Designing a minibinder against caffeoyl-CoA O-methyltransferase

The target is caffeoyl-CoA O-methyltransferase, a flowering-plant enzyme involved in making lignin precursors, and the sequence used here may be just one domain of it. The site consists mainly of beta strands and their adjoining loops, with a mix of hydrophobic, polar and charged residues.

Target sequence: MHYDFAFVDAEKKMCQEYYELLLQLVRVGGVIVIDNVLWHGKVVDPMVNDAKTISIRNFNKNLMEDKRVSISMVPIGDGMTICRKQ

Starting binder, 91 residues: MLLKIKEQFKEFMKILLKKEPETVTESLDPKTGNYYLKFETSDENFKFIFEVFIKKLKGKKAKVTINIYIKRDGKESYIKIEKETPYYFLN

A model of the two together, with the target as the first chain:
Amino acid sequence: MHYDFAFVDAEKKMCQEYYELLLQLVRVGGVIVIDNVLWHGKVVDPMVNDAKTISIRNFNKNLMEDKRVSISMVPIGDGMTICRKQ
Amino acid sequence: MLLKIKEQFKEFMKILLKKEPETVTESLDPKTGNYYLKFETSDENFKFIFEVFIKKLKGKKAKVTINIYIKRDGKESYIKIEKETPYYFLN
Repeated sequence: MHYDFAFVDAEKKMCQEYYELLLQLVRVGGVIVIDNVLWHGKVVDPMVNDAKTISIRNFNKNLMEDKRVSISMVPIGDGMTICRKQ
Repeated sequence: MLLKIKEQFKEFMKILLKKEPETVTESLDPKTGNYYLKFETSDENFKFIFEVFIKKLKGKKAKVTINIYIKRDGKESYIKIEKETPYYFLN
């Protein structure tokens, strides 16, 4: 069974692992929504380096380089990235 | 002002679907400032619809609702995302 949509919260500890599992479960052409990718603006502030902010920043970097998806980030709320599986 | 939002979501569609929207529906209520935007486009076996509702709230905030529909094989699936955001982020 494959899904059309999946949702993951970038704030959660296991975000990268959940993303990998969801990417396997979503069908080609399906969409993964990733929430809280800017996290109160902390992700884009180079002076903020707590573990959670670093984790989200690294996840975003990995996502930008992931050739299995097309992505677009919408700066609404704490930021949201929408991915489409290729 | 809301032209920036329209262009942002248009570029969003182009990145995700690698093509221009086929249909664009837009309305702005001048009394309330509430805004509606819909993009429609299709890929080979899918039809995508992006709807955006923006409702002005007190305190220079807005409620943004995004609906994404995928239609395939006679079936429709959707996800609804609702966020509050400072209104100036929508410019």

Every structure and outcome here comes from a computer prediction, and none from a laboratory measurement. Each design is compared with the parent sequence, meaning the best one so far.

The first design combines two swaps, F12Q/I66V. Phe12, on the binder's first helix, rests against target Ser72 and Ile82, while Ile66, on its fourth strand, grazes target Ile76 and Met80. Predicted binding is about unchanged, so the parent sequence stays. Gln12 hydrogen bonds to the backbone of target Met73 and leans on Val74, while Val66 remains peripheral. The new bond may offset lost packing, though the swaps cannot be judged separately.

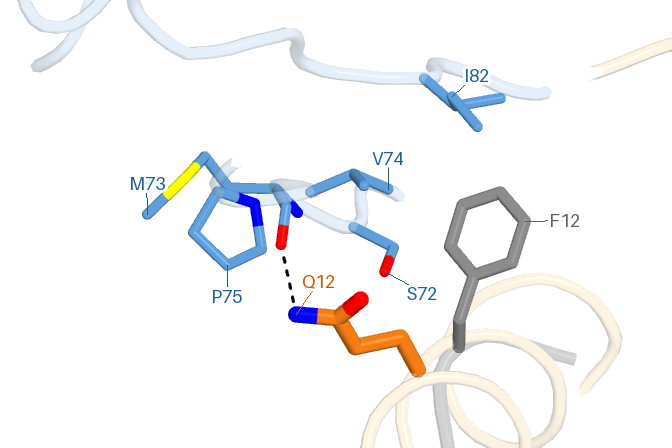
F12Q near target Ser72, Met73, Val74 and Ile82, with the old side chain gray, the new one orange and target residues blue. In every panel, a dashed line is a polar contact in that particular model; some don't hold up in repeat predictions, and the text doesn't count them.

Y78K changes a tyrosine on the binder's fifth strand that only brushes target Phe5. The design is predicted to bind about as well as the parent sequence and is not kept. Lysine makes equally little contact, which probably explains the tolerance.

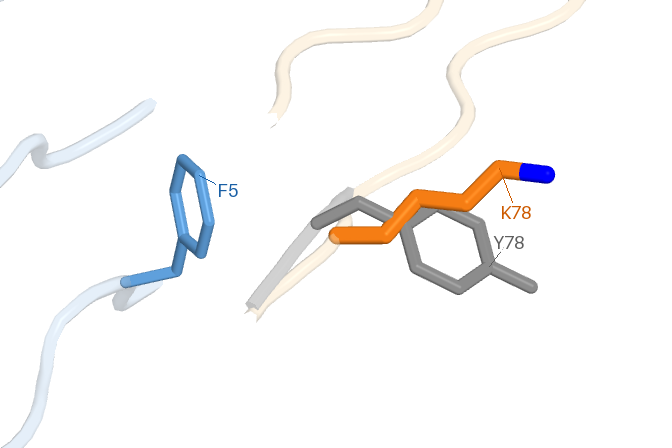
Y78K beside target Phe5.

R72A/K83Y replaces two positive binder residues. Arg72, on the fourth strand, forms a salt bridge with target Asp4 and lies against Arg27. Lys83, on the fifth, pairs with target Asp35 and touches Ile76. Predicted binding is reduced, and the pair is dropped. The binder cannot be placed reliably. Neither replacement can form a salt bridge, a plausible cause, but either swap could be responsible.

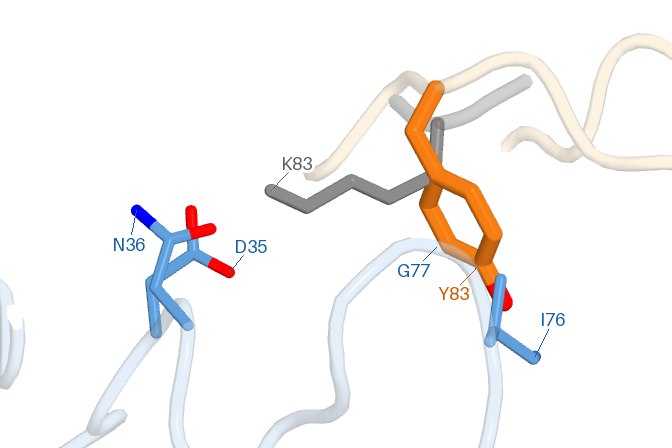
K83Y, laid onto the earlier design's pose, near target Asp35 and Ile76.

R72K changes only the arginine that pairs with target Asp4, keeping its charge. This design is predicted to bind worse and is set aside. No dependable arrangement emerges, but charge alone seems insufficient. Arginine's longer reach and broad hydrogen-bonding tip may matter.

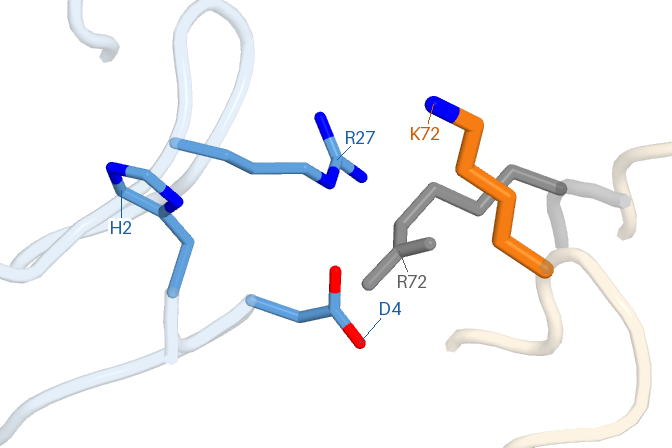
R72K with target His2, Asp4 and Arg27.

On the same binder strand, I70R replaces an isoleucine lying against target Asp4 and Phe5. The model rates it less likely to bind, so Ile70 stays. The new contacts are uncertain, but a long, charged side chain probably suits the face of Phe5 less than a compact hydrophobic one.

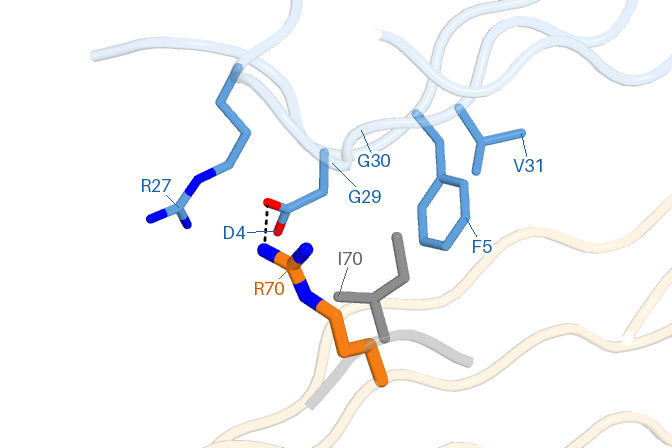
I70R among target Asp4, Phe5, Arg27 and Gly30.

R72F puts an aromatic ring where the binder's arginine meets both the negative Asp4 and the positive Arg27 of the target. Predicted binding is reduced, and the parent sequence stands. The model settles on no clear placement. Any relief of repulsion from Arg27 apparently fails to repay the loss of arginine's pairing with Asp4.

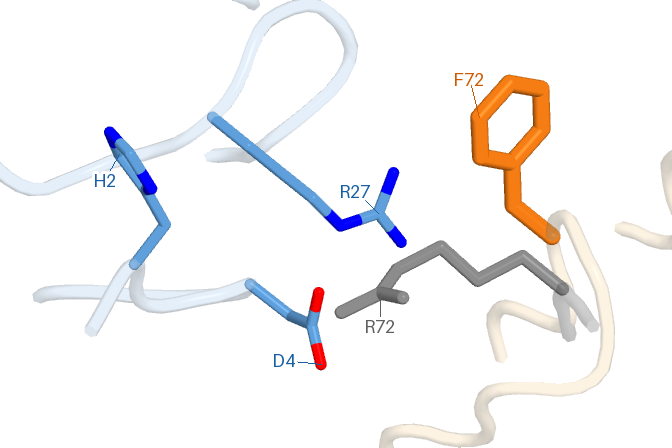
R72F beside target Asp4 and Arg27.

F46R alters the binder's third strand, where Phe46 sits against target Arg27 and Gly29. The design is predicted to bind worse and is discarded. Its geometry is unreliable, though a positive charge near target Arg27 and Arg84 could well be repelled.

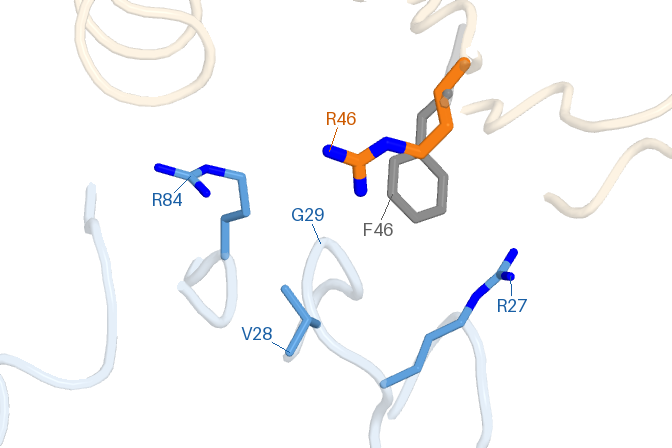
F46R near target Arg27, Gly29 and Arg84.

In the binder's helix, L16N replaces a leucine nestled against target Ser70, Ile71 and Ile82. Binding becomes less likely, by the model, so leucine remains. There is no trustworthy complex to inspect, but a shorter, polar asparagine would presumably cover those isoleucines poorly.

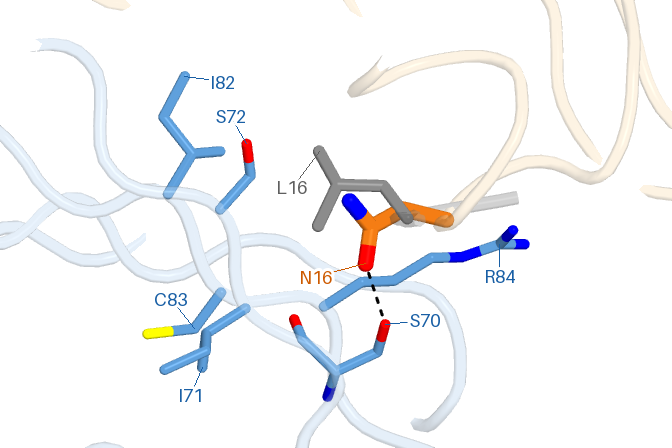
L16N facing target Ser70, Ile71 and Ile82.

F89L changes a binder loop residue at the fringe of target Pro75. Predicted binding is essentially unchanged, and the swap is not carried forward. Leucine also just skims the proline, suggesting that this position contributes little.

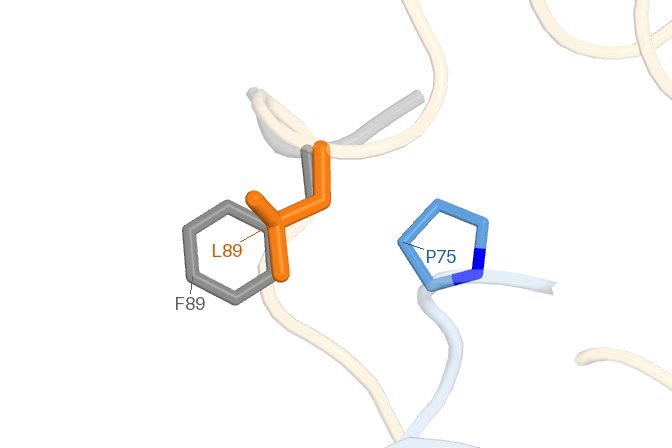
F89L beside target Pro75.

F12H exchanges the binder ring that rests on target Ser72 and Ile82 for a smaller, polar one. Predicted binding is greatly improved, and this design becomes the parent sequence. His12 hydrogen bonds to target Ser72 while fitting against Ser72 and Val74. Elsewhere, binder Leu16 gains contact with target Ser72, Ile66 with Met80, and Lys83 with the Gly79 backbone. Histidine likely suits this mixed surface because it offers both a flat face for packing and a partner for the serine hydroxyl.

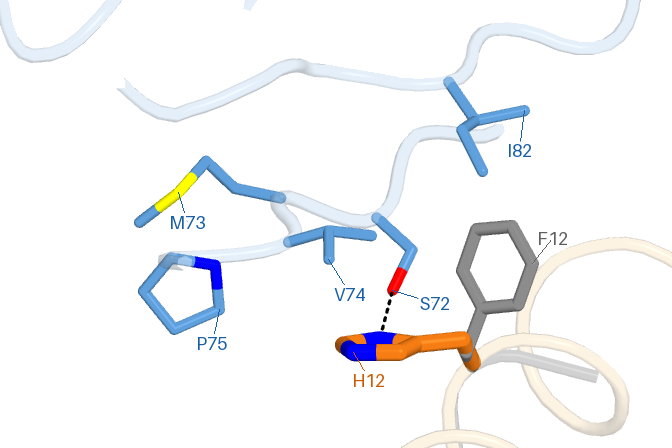
F12H with target Ser72, Val74 and Ile82.

F46Y adds a hydroxyl to binder Phe46, which in this parent sequence leans on target Arg27. The design is predicted to bind worse and is not adopted. Tyr46 hydrogen bonds to target Arg84, but the Arg27 packing disappears, as do the contacts of binder Ile66 with target Met80 and binder Lys83 with target Gly79. The new bond may not cover those losses.

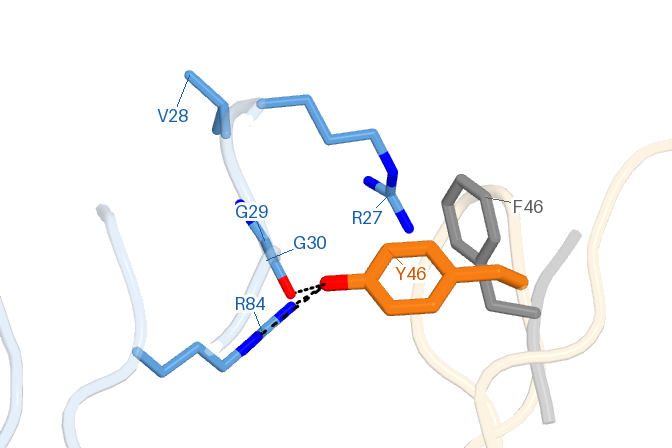
F46Y near target Arg27, Gly29 and Arg84.

H12Q puts a flexible amide in place of the binder histidine that engages target Ser72 and Val74. Predicted binding is sharply reduced, so His12 is retained. Gln12 still touches Ser72 but bonds to the target's Met73 backbone instead, and the Val74 contact is gone. Polarity alone seems insufficient, with the ring and its bonding partner both likely to count.

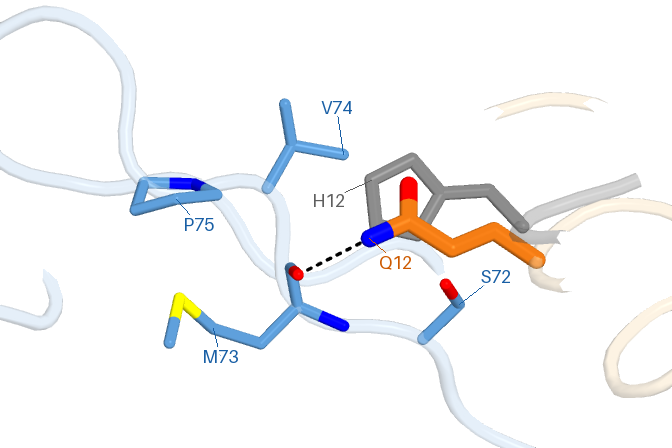
H12Q beside target Ser72, Met73 and Val74.

K83R replaces the binder lysine that pairs with target Asp35, touches Ile76 and hydrogen bonds to the Gly79 backbone. By the model this design is less likely to bind, and lysine stays. Arginine preserves the salt bridge and reaches target Met80, but the Gly79 bond is lost and binder Ile66 no longer meets Met80. The bulkier tip may fit this spot less neatly.

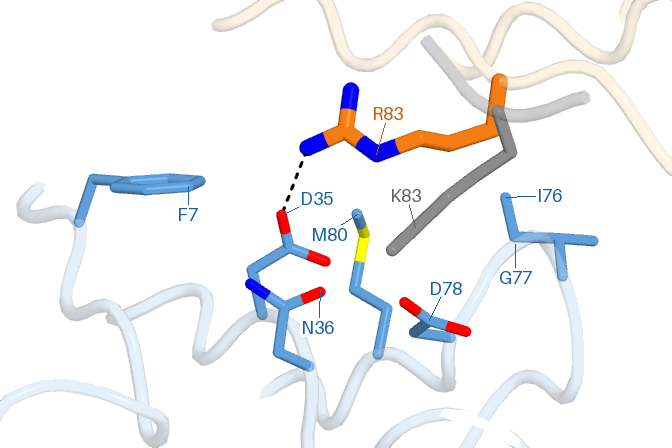
K83R among target Asp35, Ile76 and Met80.

L16F/K18R changes binder Leu16, which lies against target Ile71, Ser72 and Ile82, and the loop residue Lys18, which scarcely reaches target Ser70. The design is predicted to bind far worse, and both swaps are dropped. The binder's position becomes uncertain. Crowding by the larger phenylalanine is a reasonable guess, but an effect of Arg18 cannot be excluded.

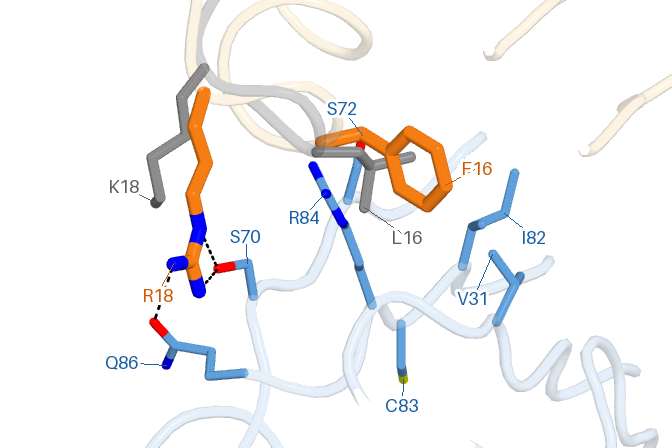
L16F/K18R near target Ser70, Ser72, Ile82 and Arg84.

I15N/D43E alters binder Ile15, a helix residue touching target Ser72, and Asp43, a second-strand residue paired with target Arg84. Predicted binding is improved, making this the new parent sequence. Asn15 adds a hydrogen bond to Ser72, and Glu43 maintains the salt bridge. Meanwhile, binder Phe46 loses its packing against target Arg27. Another polar partner for the serine could explain the gain, although neither swap is tested alone.

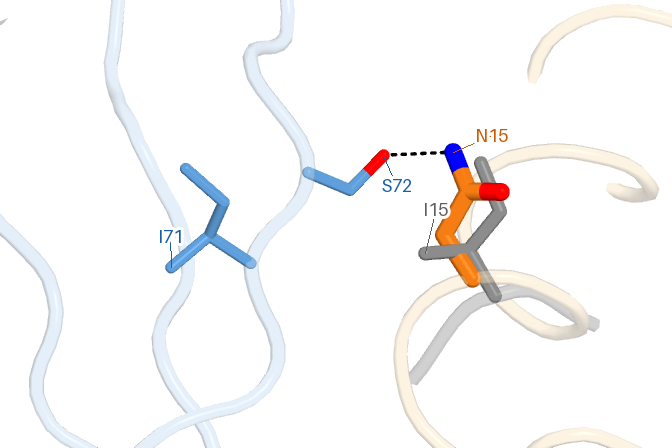
I15N beside target Ile71 and Ser72.

H12L places a purely hydrophobic side chain where the binder's histidine bonds to target Ser72 and contacts Val74. The model predicts worse binding, leaving the parent sequence in place. Leu12 fits against target Ser72, Val74 and Ile82, but its side chain cannot hydrogen bond. Extra packing apparently does not replace the bond to the serine.

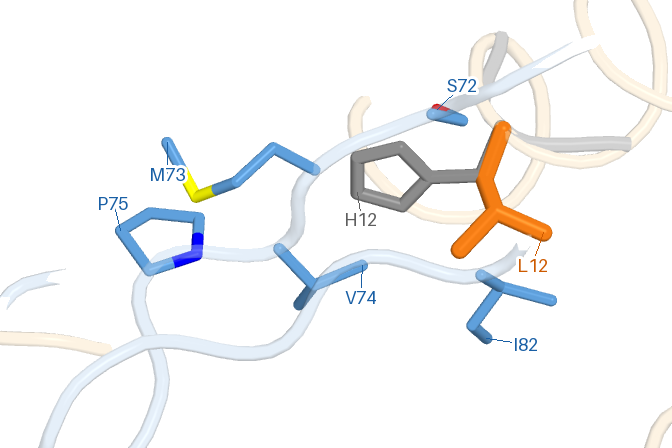
H12L with target Ser72, Val74 and Ile82.

F46Y is now applied to the parent sequence carrying I15N/D43E, where binder Phe46 only grazes target Gly29 and Arg84. Predicted binding is improved, and the swap is kept. Tyr46 lies against both residues and hydrogen bonds to Arg84 and the Gly29 backbone. Binder Leu16 also gains a backbone hydrogen bond to target Ser70 and contact with Arg84. The same swap hurt the prediction earlier, so context matters: here the phenylalanine probably has less to lose, and the tyrosine finds a fuller fit.

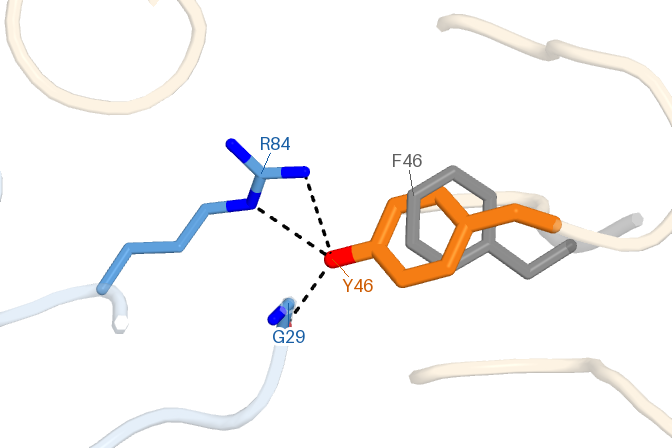
F46Y with target Gly29 and Arg84.

The best design overall carries F12H/I15N/D43E/F46Y. It is predicted to bind far better than the starting binder, and its interface is modelled with confidence.

Final sequence: MLLKIKEQFKEHMKNLLKKEPETVTESLDPKTGNYYLKFETSEENYKFIFEVFIKKLKGKKAKVTINIYIKRDGKESYIKIEKETPYYFLN

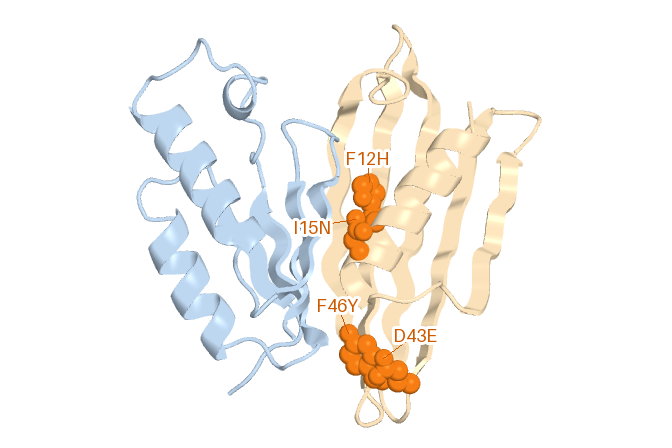
The whole final complex, with the target pale blue, the binder pale orange and the side chains changed by F12H/I15N/D43E/F46Y as orange spheres.

For this target, the predictions favor hydrophobic packing bordered by precisely placed polar groups. On the binder's helix, position 12 does best as histidine, which covers target Val74 while bonding to Ser72, and position 16 as leucine, against target Ile71 and Ile82. Asn15 and Glu43 are favored as a pair, and with them present, so is Tyr46, spanning target Gly29 and Arg84. Along the binder's strands, the predictions favor keeping Ile70 against target Phe5, Arg72 paired with target Asp4, and Lys83 with target Asp35. Binder Ile68, Ile79 and Ile81 add hydrophobic contact but are untested, while positions 78 and 89 tolerate the swaps tried.

The predictions argue against arginine at binder positions 46 and 70, asparagine and possibly a bulky ring at 16, and glutamine or leucine in place of His12. They also discourage exchanging lysine and arginine at 72 and 83, where the shape of the side chain appears to matter along with its charge.